# A helical minibinder against plant clathrin heavy chain

A tyrosine on one of the target's helices marked this site, lying between a loop at the start of the chain and a patch of aliphatic and phenylalanine side chains. The target was a clathrin heavy chain 1-like protein from flowering plants (Mesangiospermae), possibly a single domain of it, and the binder was a 63-residue miniprotein with two helices.

Target sequence: MEAKLPDARPLINVCDRFGFVPDLTHYLYTNNMLRYIEGYVQKVNPGNAPLVVGQLLDDECPEDFIKGLILSVRSLLPVEPLVDECEKRNRLRLLTQFLEHLVSEGSQDVYVHNALGKIIIDSNNNPEHFLTTNPYYDSRVVGKYCEKRDPTLAVVAYRRGQCDDELINVTNKNSLFKLQARLQEWFQ

Starting binder: DDDEDEEELKELLRLIEVLKKLIEENDDDEGDADTKFFRKVKGAAEEWAEELQAIIERRRRRQ

The predicted pose of the binder on its target:
């Protein structure tokens, strides 16, 4: 399209109805129509904010704009899809301020606490304290996340959550690895 | 309130038809990402316009 649309509102309405949200976002962003992105998320469909954020991340939009957008929607923003869009792009840390704000308001939402836990584990910011004192995270989800990074943190999470099968499995993996190494040493 | 709803449906239909016309007038056949996007939007707009016309017609028949 050589000529830009004089009024993007009909375009936004059609795209919202038919679910063309990433394509709409990409079009608006690449044409520097940031006000329409803000209006869409704030006034038309806050429930699609996670898809907008995901596409803005793919378009390498500056983080400050994305953070401002998230904070402008706040309580209307679906947390689980937002976390998913950021996590699959390895950008979960972007959500730190937003998640901390929700916790400060008393949120007990498992998706909020799981994401915050993952951020704390990734930054190594006293993760054992979080794992032992926070009652709201899902021990299986966070314990699995820890297994890839530090199995001793996974044990902490699994013990707190009484995840007996997962605890046994992570412990046996480490024991079997050590035993295999000792057996190889003996039979040289 | 049915009259207000019908006027909202007609206004939405007018806006959709304007969008379709603007897309048609600006289709340059370059095959870039914007062209593909707007052709998809035009197809969706055509589908929605047909639905709205059917809704308006059904409401008039019931009156």
């Amino acid at each position: 399209m050589e000529a830009k649309l004089p009024d993007a509102r009909p375009l936004i309405n059609v795209c919202d109805r038919f679910g063309f949200v990433p394509d709409l976002t990409h079009y608006l962003y690449t044409n520097n129509m940031l006000r329409y992105i803000e209006g869409y998320v704030q006034k038309v469909n806050p429930g699609n904010a996670p898809l907008v954020v995901g596409q803005l991340l793919d378009d390498e939009c500056p983080e400050d704009f994305i953070k401002g957008l998230i904070l402008s929607v706040r309580s209307l923003l679906p947390v689980e899809p937002l976390v998913d869009e950021c996590e699959k792009r390895n950008r979960l840390r972007l959500l730190t301020q937003f998640l901390e704000h929700l916790v400060s308001e008393g949120s007990q939402d498992v998706y909020v606490h799981n994401a915050l836990g993952k951020i704390i584990i990734d930054s190594n910011n006293n993760p054992e304290h979080f794992l032992t004192t926070n009652p709201y995270y899902d021990s299986r989800v966070v314990g699995k996340y820890c297994e890839k990074r530090d199995p001793t943190l996974a044990v902490v999470a699994y013990r707190r959550g009484q995840c007996d099968d997962e605890l046994i499995n992570v412990t046996n993996k480490n024991s079997l690895f050590k035993l295999q190494a000792r057996l190889q040493e003996w039979f040289q | 309130d049915d009259d207000e709803d019908e006027e909202e449906l007609k206004e939405l239909l007018r806006l959709i038809e304007v969008l379709k016309k603007l897309i048609e007038e600006n289709d340059d056949d370059e095959g870039d990402a914007d062209t593909k996007f707007f052709r998809k939007v035009k197809g969706a707009a055509e589908e929605w316009a047909e639905e709205l016309q059917a809704i308006i017609e059904r409401r008039r028949r019931r009156q």

All structures and effects described here came from computation, and none was confirmed by experiment.

That tyrosine was target Y27. Binder helix 2 ran from it, past target L11 and V14, to target F18 and R17, while helix 1 lay against target L5 and P10. Each candidate carried mutations in the binder and was compared with the working design, the best one up to that point.

## The helix faces and the connecting loop

I16W/F37Y underperformed badly in silico, and no reliable complex emerged. Binder I16 had only grazed target V14, whereas F37 had nestled among target L11, C15, D23, L24 and Y27. A hydroxyl may have been hard to bury in that largely nonpolar pocket, though the bulky tryptophan could also have been responsible.

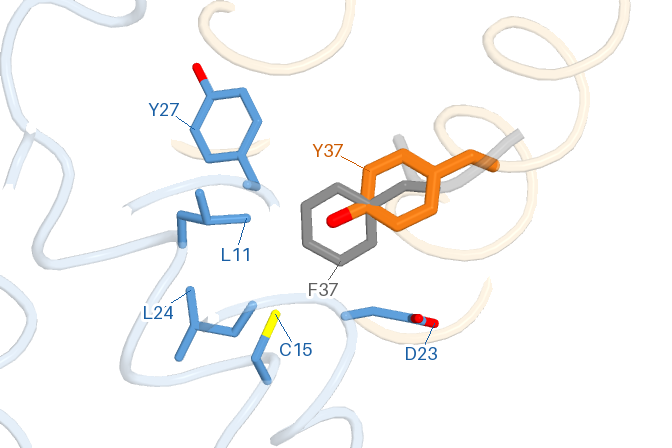
Binder F37Y laid onto the earlier pose beside target L11, C15, D23, L24 and Y27, with the old side chain gray, the new one orange and target residues blue. Dashes in these pictures mark polar contacts in a single prediction; a bond that most other predictions lack is treated as absent in the text.

For V41Y/W48I, the predicted effect was strongly negative, again without a trustworthy pose. Binder V41 had rested against target L11, and W48 had spread over target N13, V14, R17 and F18. Crowding at the first position or lost coverage at the second would each be plausible.

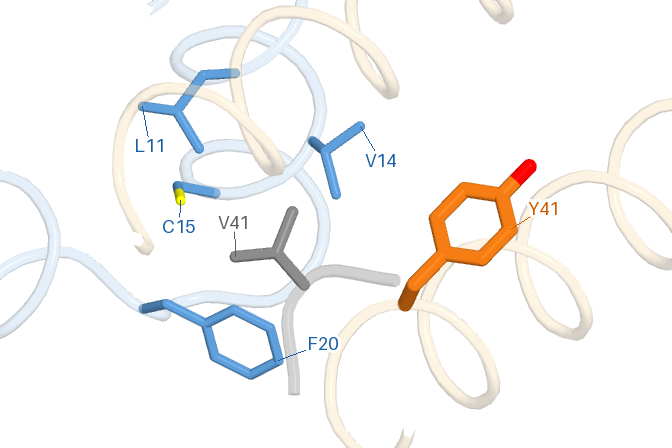
Binder V41Y laid onto the earlier pose, with target L11, V14, C15 and F20.

I23V/D27I was predicted to be harmless but brought no gain. Neither binder position, one in helix 1 and one in the loop, touched the target steadily before or after. The starting sequence remained the working design.

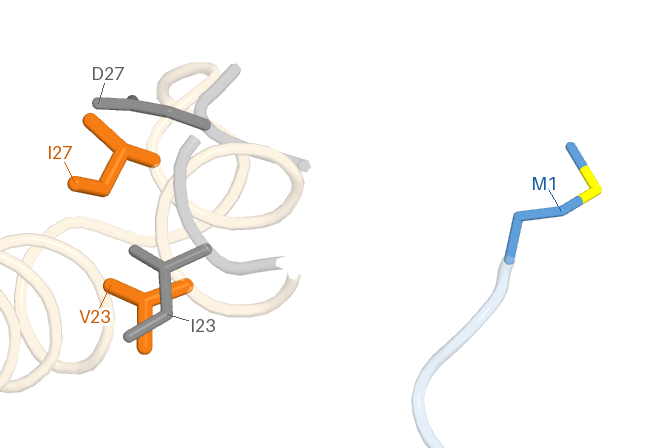
Binder I23V/D27I, shown with target M1.

The calculation favored K10E/D32N/D34Y/E57A, which became the working design. Near the start of binder helix 2, D34 had touched only target Y27. Y34 kept that contact, reached target M1 and hydrogen-bonded to target T30 and N31. Binder N32 brushed target A3, while positions 10 and 57 stayed clear. The tyrosine, offering both a ring and a polar tip, was the likeliest contributor, but it was not tested alone.

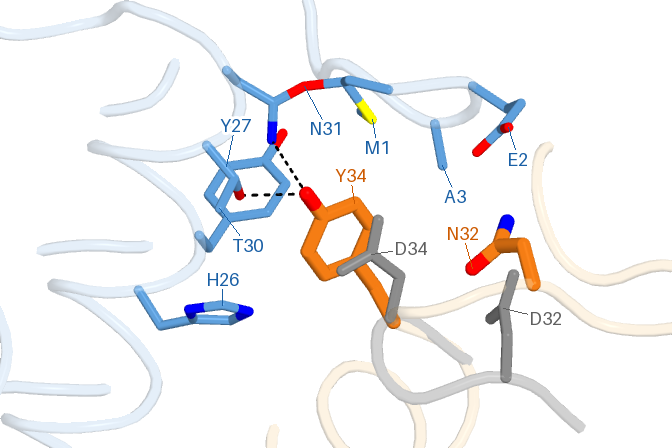
Binder D34Y and D32N among target M1, A3, Y27, T30 and N31.

N26L/E47D made no appreciable difference in silico and was set aside. At the end of binder helix 1, leucine settled more firmly against target A3 and L5 than asparagine had. On helix 2, the shorter aspartate lost the contact E47 had made with target F18, so a gain and a loss may have cancelled.

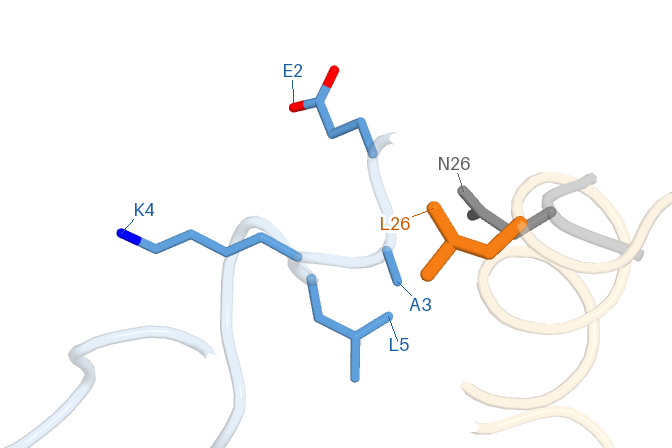
Binder N26L beside target E2, A3, K4 and L5.

## The hydrophobic middle of the site

The predicted effect of K20I/F37L was neutral, and the working design stood. Binder position 20 made no steady contact either way. L37 still met target D23 and Y27 but no longer reached L11, C15 or L24. The contacts did not explain why that loss cost so little, but an aromatic ring was apparently not essential here.

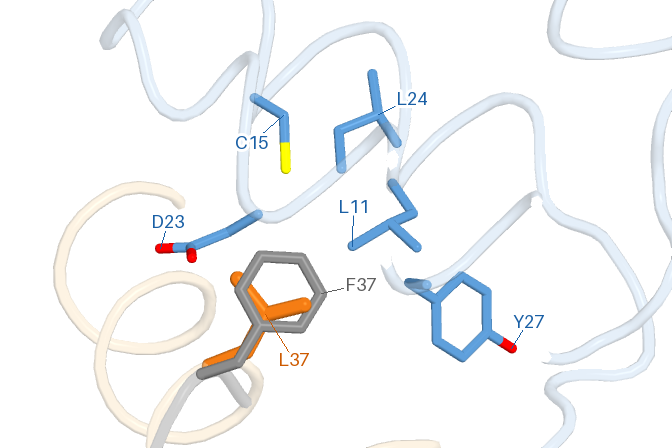
Binder F37L with target L11, C15, D23, L24 and Y27.

L22Y/A45M was expected to hurt. Binder position 22 traded target P6 for A3, and M45 pressed against target V14, which alanine had only skimmed. Meanwhile binder L19 lost its hold on target P10, L11 and V14. One or both larger side chains may have lifted helix 1 off that nonpolar patch.

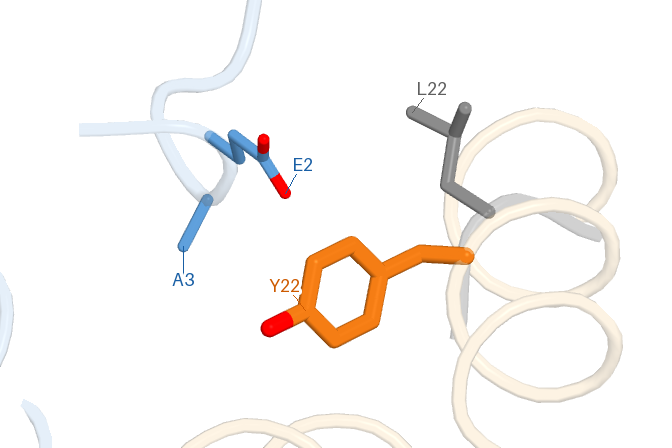
Binder L22Y near target E2 and A3, with the old binder laid onto the new pose.

D5E/W48Y left the prediction essentially unchanged and was not adopted. Binder position 5 stayed out of the interface. Y48 kept target R17 and F18 but gave up N13 and V14, suggesting that a smaller aromatic ring could do the main job of the tryptophan.

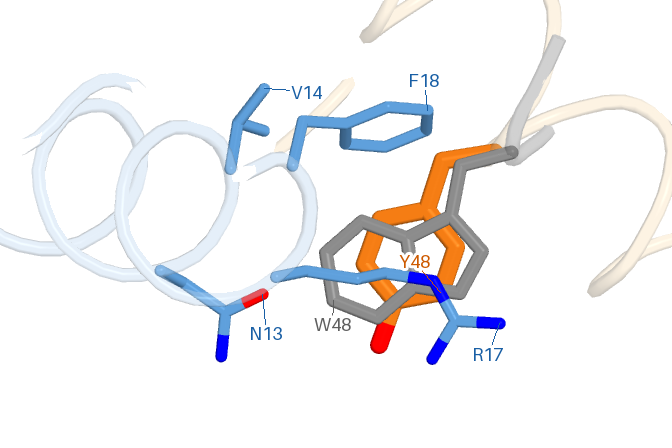
Binder W48Y against target N13, V14, R17 and F18.

L19M/A44W was disfavored by the calculation. Binder W44 added target V14 to the F18 and F20 contacts of alanine, but V41 lost V14, and M19 left target P10, L11 and V14 for L5. Binder L15 moved onto L11 and V14 in its place. The helices seemed to have resettled less well, perhaps to make room for the tryptophan.

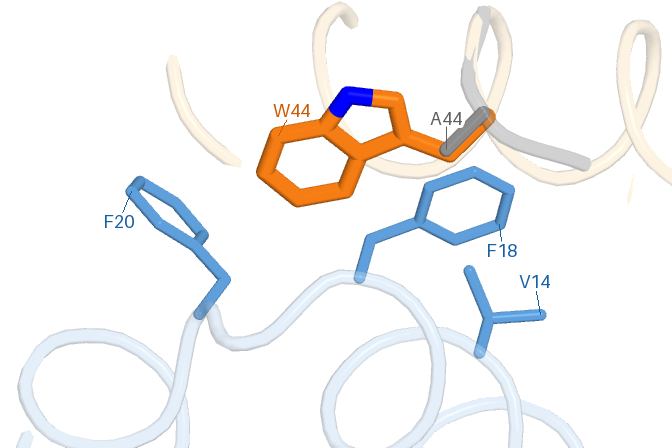
Binder A44W with target V14, F18 and F20.

## The two ends of the contact stripe on helix 2

F37Y/E47L was predicted to be very harmful, and the model could not place the binder with confidence. Binder F37 had occupied the pocket beside target Y27, and E47 had leaned on target F18. This second collapse involving F37Y, with a different partner, strengthened the suspicion that the pocket rejected a hydroxyl.

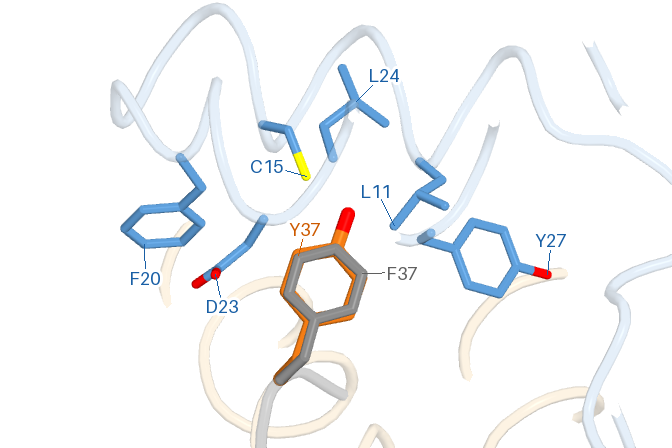
Binder F37Y laid onto the earlier pose among target L11, C15, F20, D23, L24 and Y27.

I16L/E47I outperformed the working design in silico and replaced it. The contacts hardly changed: binder L16 still grazed target V14, and I47 met target F18 as glutamate had. A nonpolar side chain plausibly suited that ring better than a charged one, which would also point to F37Y as the problem in the previous candidate. A contribution from I16L could not be excluded.

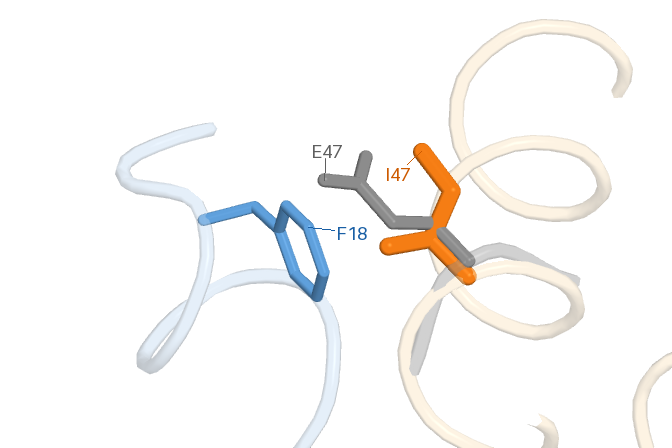
Binder E47I beside target F18.

Y34D/F37M was expected to hurt severely. Returning binder position 34 to aspartate removed the hydrogen bonds to target T30 and N31 and the contact with target A3. M37 retained only target D23 and Y27. Because leucine had been tolerated with those same contacts, losing Y34 looked like the larger cost, although methionine may have added to it.

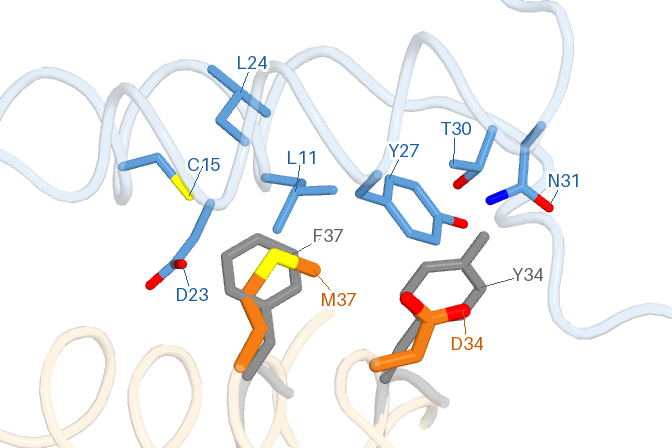
Binder F37M and Y34D with target L11, C15, D23, L24, Y27, T30 and N31.

## The target's N-terminal loop and the neighboring core

For L22D/F38Y the predicted effect was positive, and both mutations were carried forward. Binder Y38 kept the ring contacts with target L5 and Y27 and added a hydrogen bond to the backbone of target A3. Binder N26 also bonded to that backbone, I23 and N26 closed onto target L5, and D22 stayed against target P6. An exposed loop backbone offers partners for polar groups, which may be why a hydroxyl suited this spot, though the two mutations were not separated.

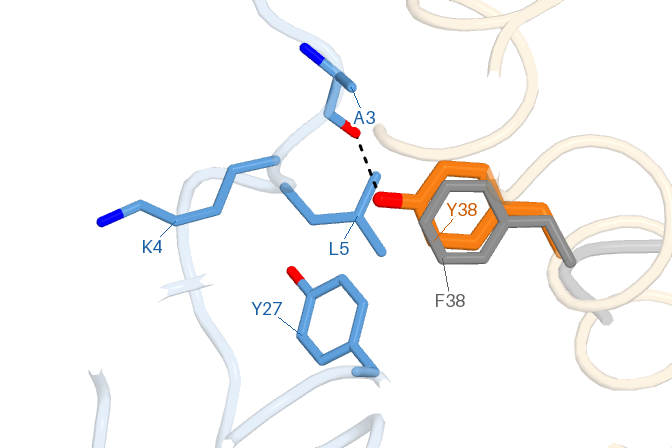
Binder F38Y with target A3, K4, L5 and Y27.

L15E/I23Y/K40W/V41R was heavily disfavored, with no credible docked structure. Binder L15 had lain at the edge of target P10, and I23 against target L5. K40 had rested on target F20 while forming a salt bridge with target D23, and V41 had met target L11 and V14. Removing that salt bridge and pushing arginine into a nonpolar patch were both likely liabilities.

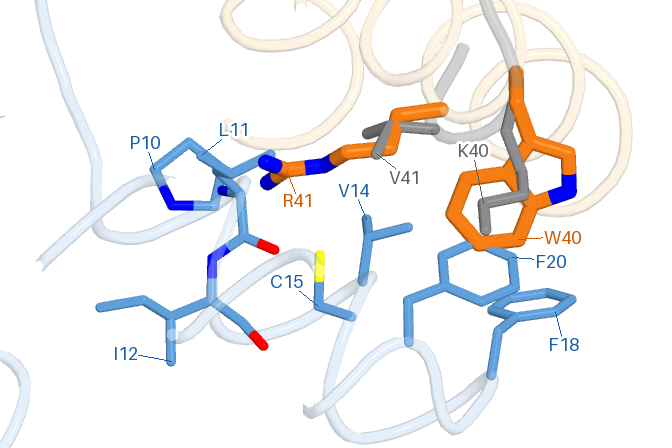
Binder K40W and V41R laid onto the earlier pose, with target P10, L11, V14, C15, F18 and F20.

A44G/E51D was predicted to be neither helpful nor harmful and was not kept. Binder A44 had sat against target F18 and F20, whereas glycine only skimmed V14 and F18. The shorter D51 gave up the salt bridge that E51 had made with target R17. Neither the methyl group nor that peripheral ion pair appeared to matter much.

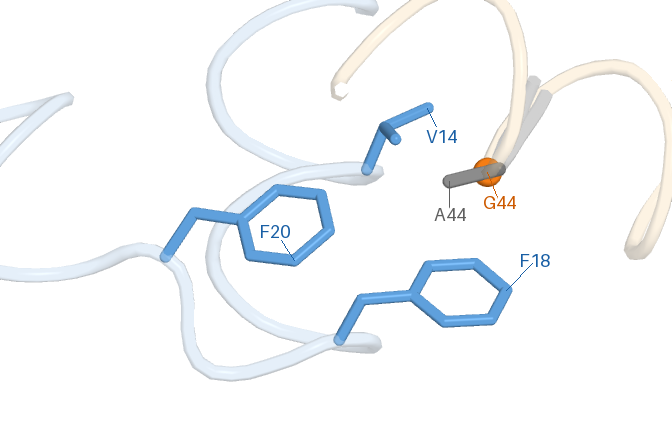
Binder A44G near target V14, F18 and F20.

E25L/F37I underperformed in silico. Binder position 25 lost a faint contact with target M1, and I37 kept target D23 but lost L11, C15 and Y27. Binder N26 and N32 also let go of target A3. Unlike leucine, isoleucine failed to reach Y27, perhaps because it branches close to the backbone, but E25L could have disturbed the loop contacts too.

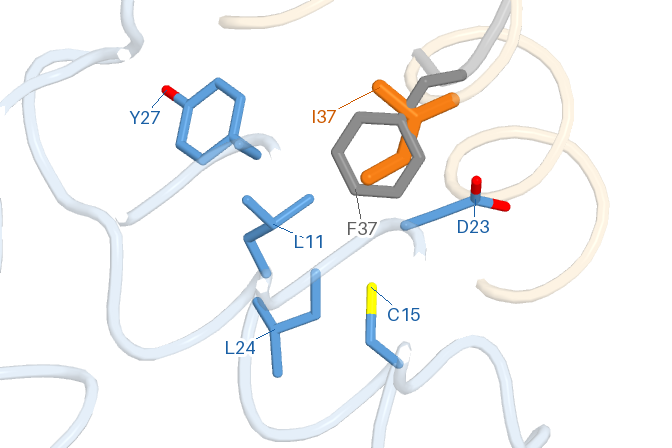
Binder F37I with target L11, C15, D23, L24 and Y27.

The calculation went strongly against D28L/Y34S/V41A/A45D and gave no dependable pose. Binder D28 had only brushed target M1. Serine was probably too short to replace Y34 at target T30 and N31, alanine offered less to target L11 and V14 than valine had, and D45 would have put a charge beside V14. The damage could not be assigned to any one mutation.

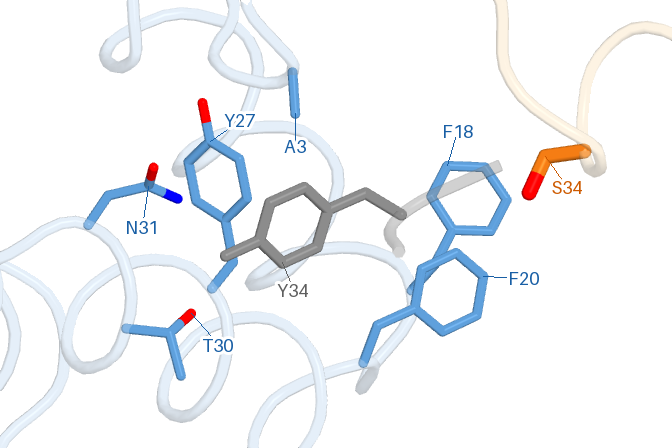
Binder Y34S laid onto the earlier pose, with target A3, Y27, T30 and N31 among the residues drawn.

## What the target asked of a binder

The best design overall carried K10E/I16L/L22D/D32N/D34Y/F38Y/E47I/E57A. It far outperformed the starting sequence in silico, and its interface was modelled with confidence.

Final binder: DDDEDEEELEELLRLLEVLKKDIEENDDDEGNAYTKFYRKVKGAAEIWAEELQAIIARRRRRQ

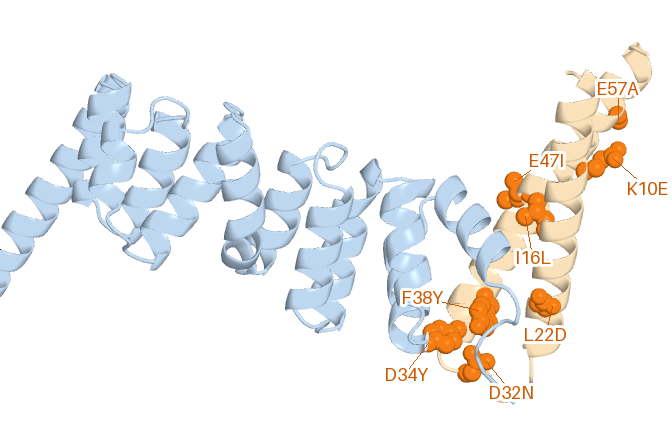
The final complex, with the target pale blue, the binder pale orange and side chains that differ from the start shown as orange spheres.

The predictions favored a nonpolar stripe along binder helix 2, with hydrogen bonds at the end nearest target Y27. Tyrosines at binder positions 34 and 38 both lay against that ring, the first bonding to target T30 and N31 and the second to the backbone of target A3. Binder N26 and I23 helped hold the same target loop.

In the middle, the calculations favored phenylalanine at binder position 37, with leucine tolerated, along with valine at 41 and a small residue at 44. Binder L19 covered target P10, L11 and V14, and K40 paired with target D23, though its importance was not isolated. At the far end, isoleucine at binder position 47 and an aromatic ring at 48 suited target F18, while the salt bridge from E51 to target R17 seemed dispensable.

The changes to avoid, judging from predictions on combined mutations, were tyrosine and perhaps isoleucine or methionine at binder position 37, short replacements for Y34, and any of the tested departures from V41. Charge beside target L11 and V14 was also suspect, as was added bulk at binder positions 22, 44 or 45, which accompanied the loss of L19 from its nonpolar patch.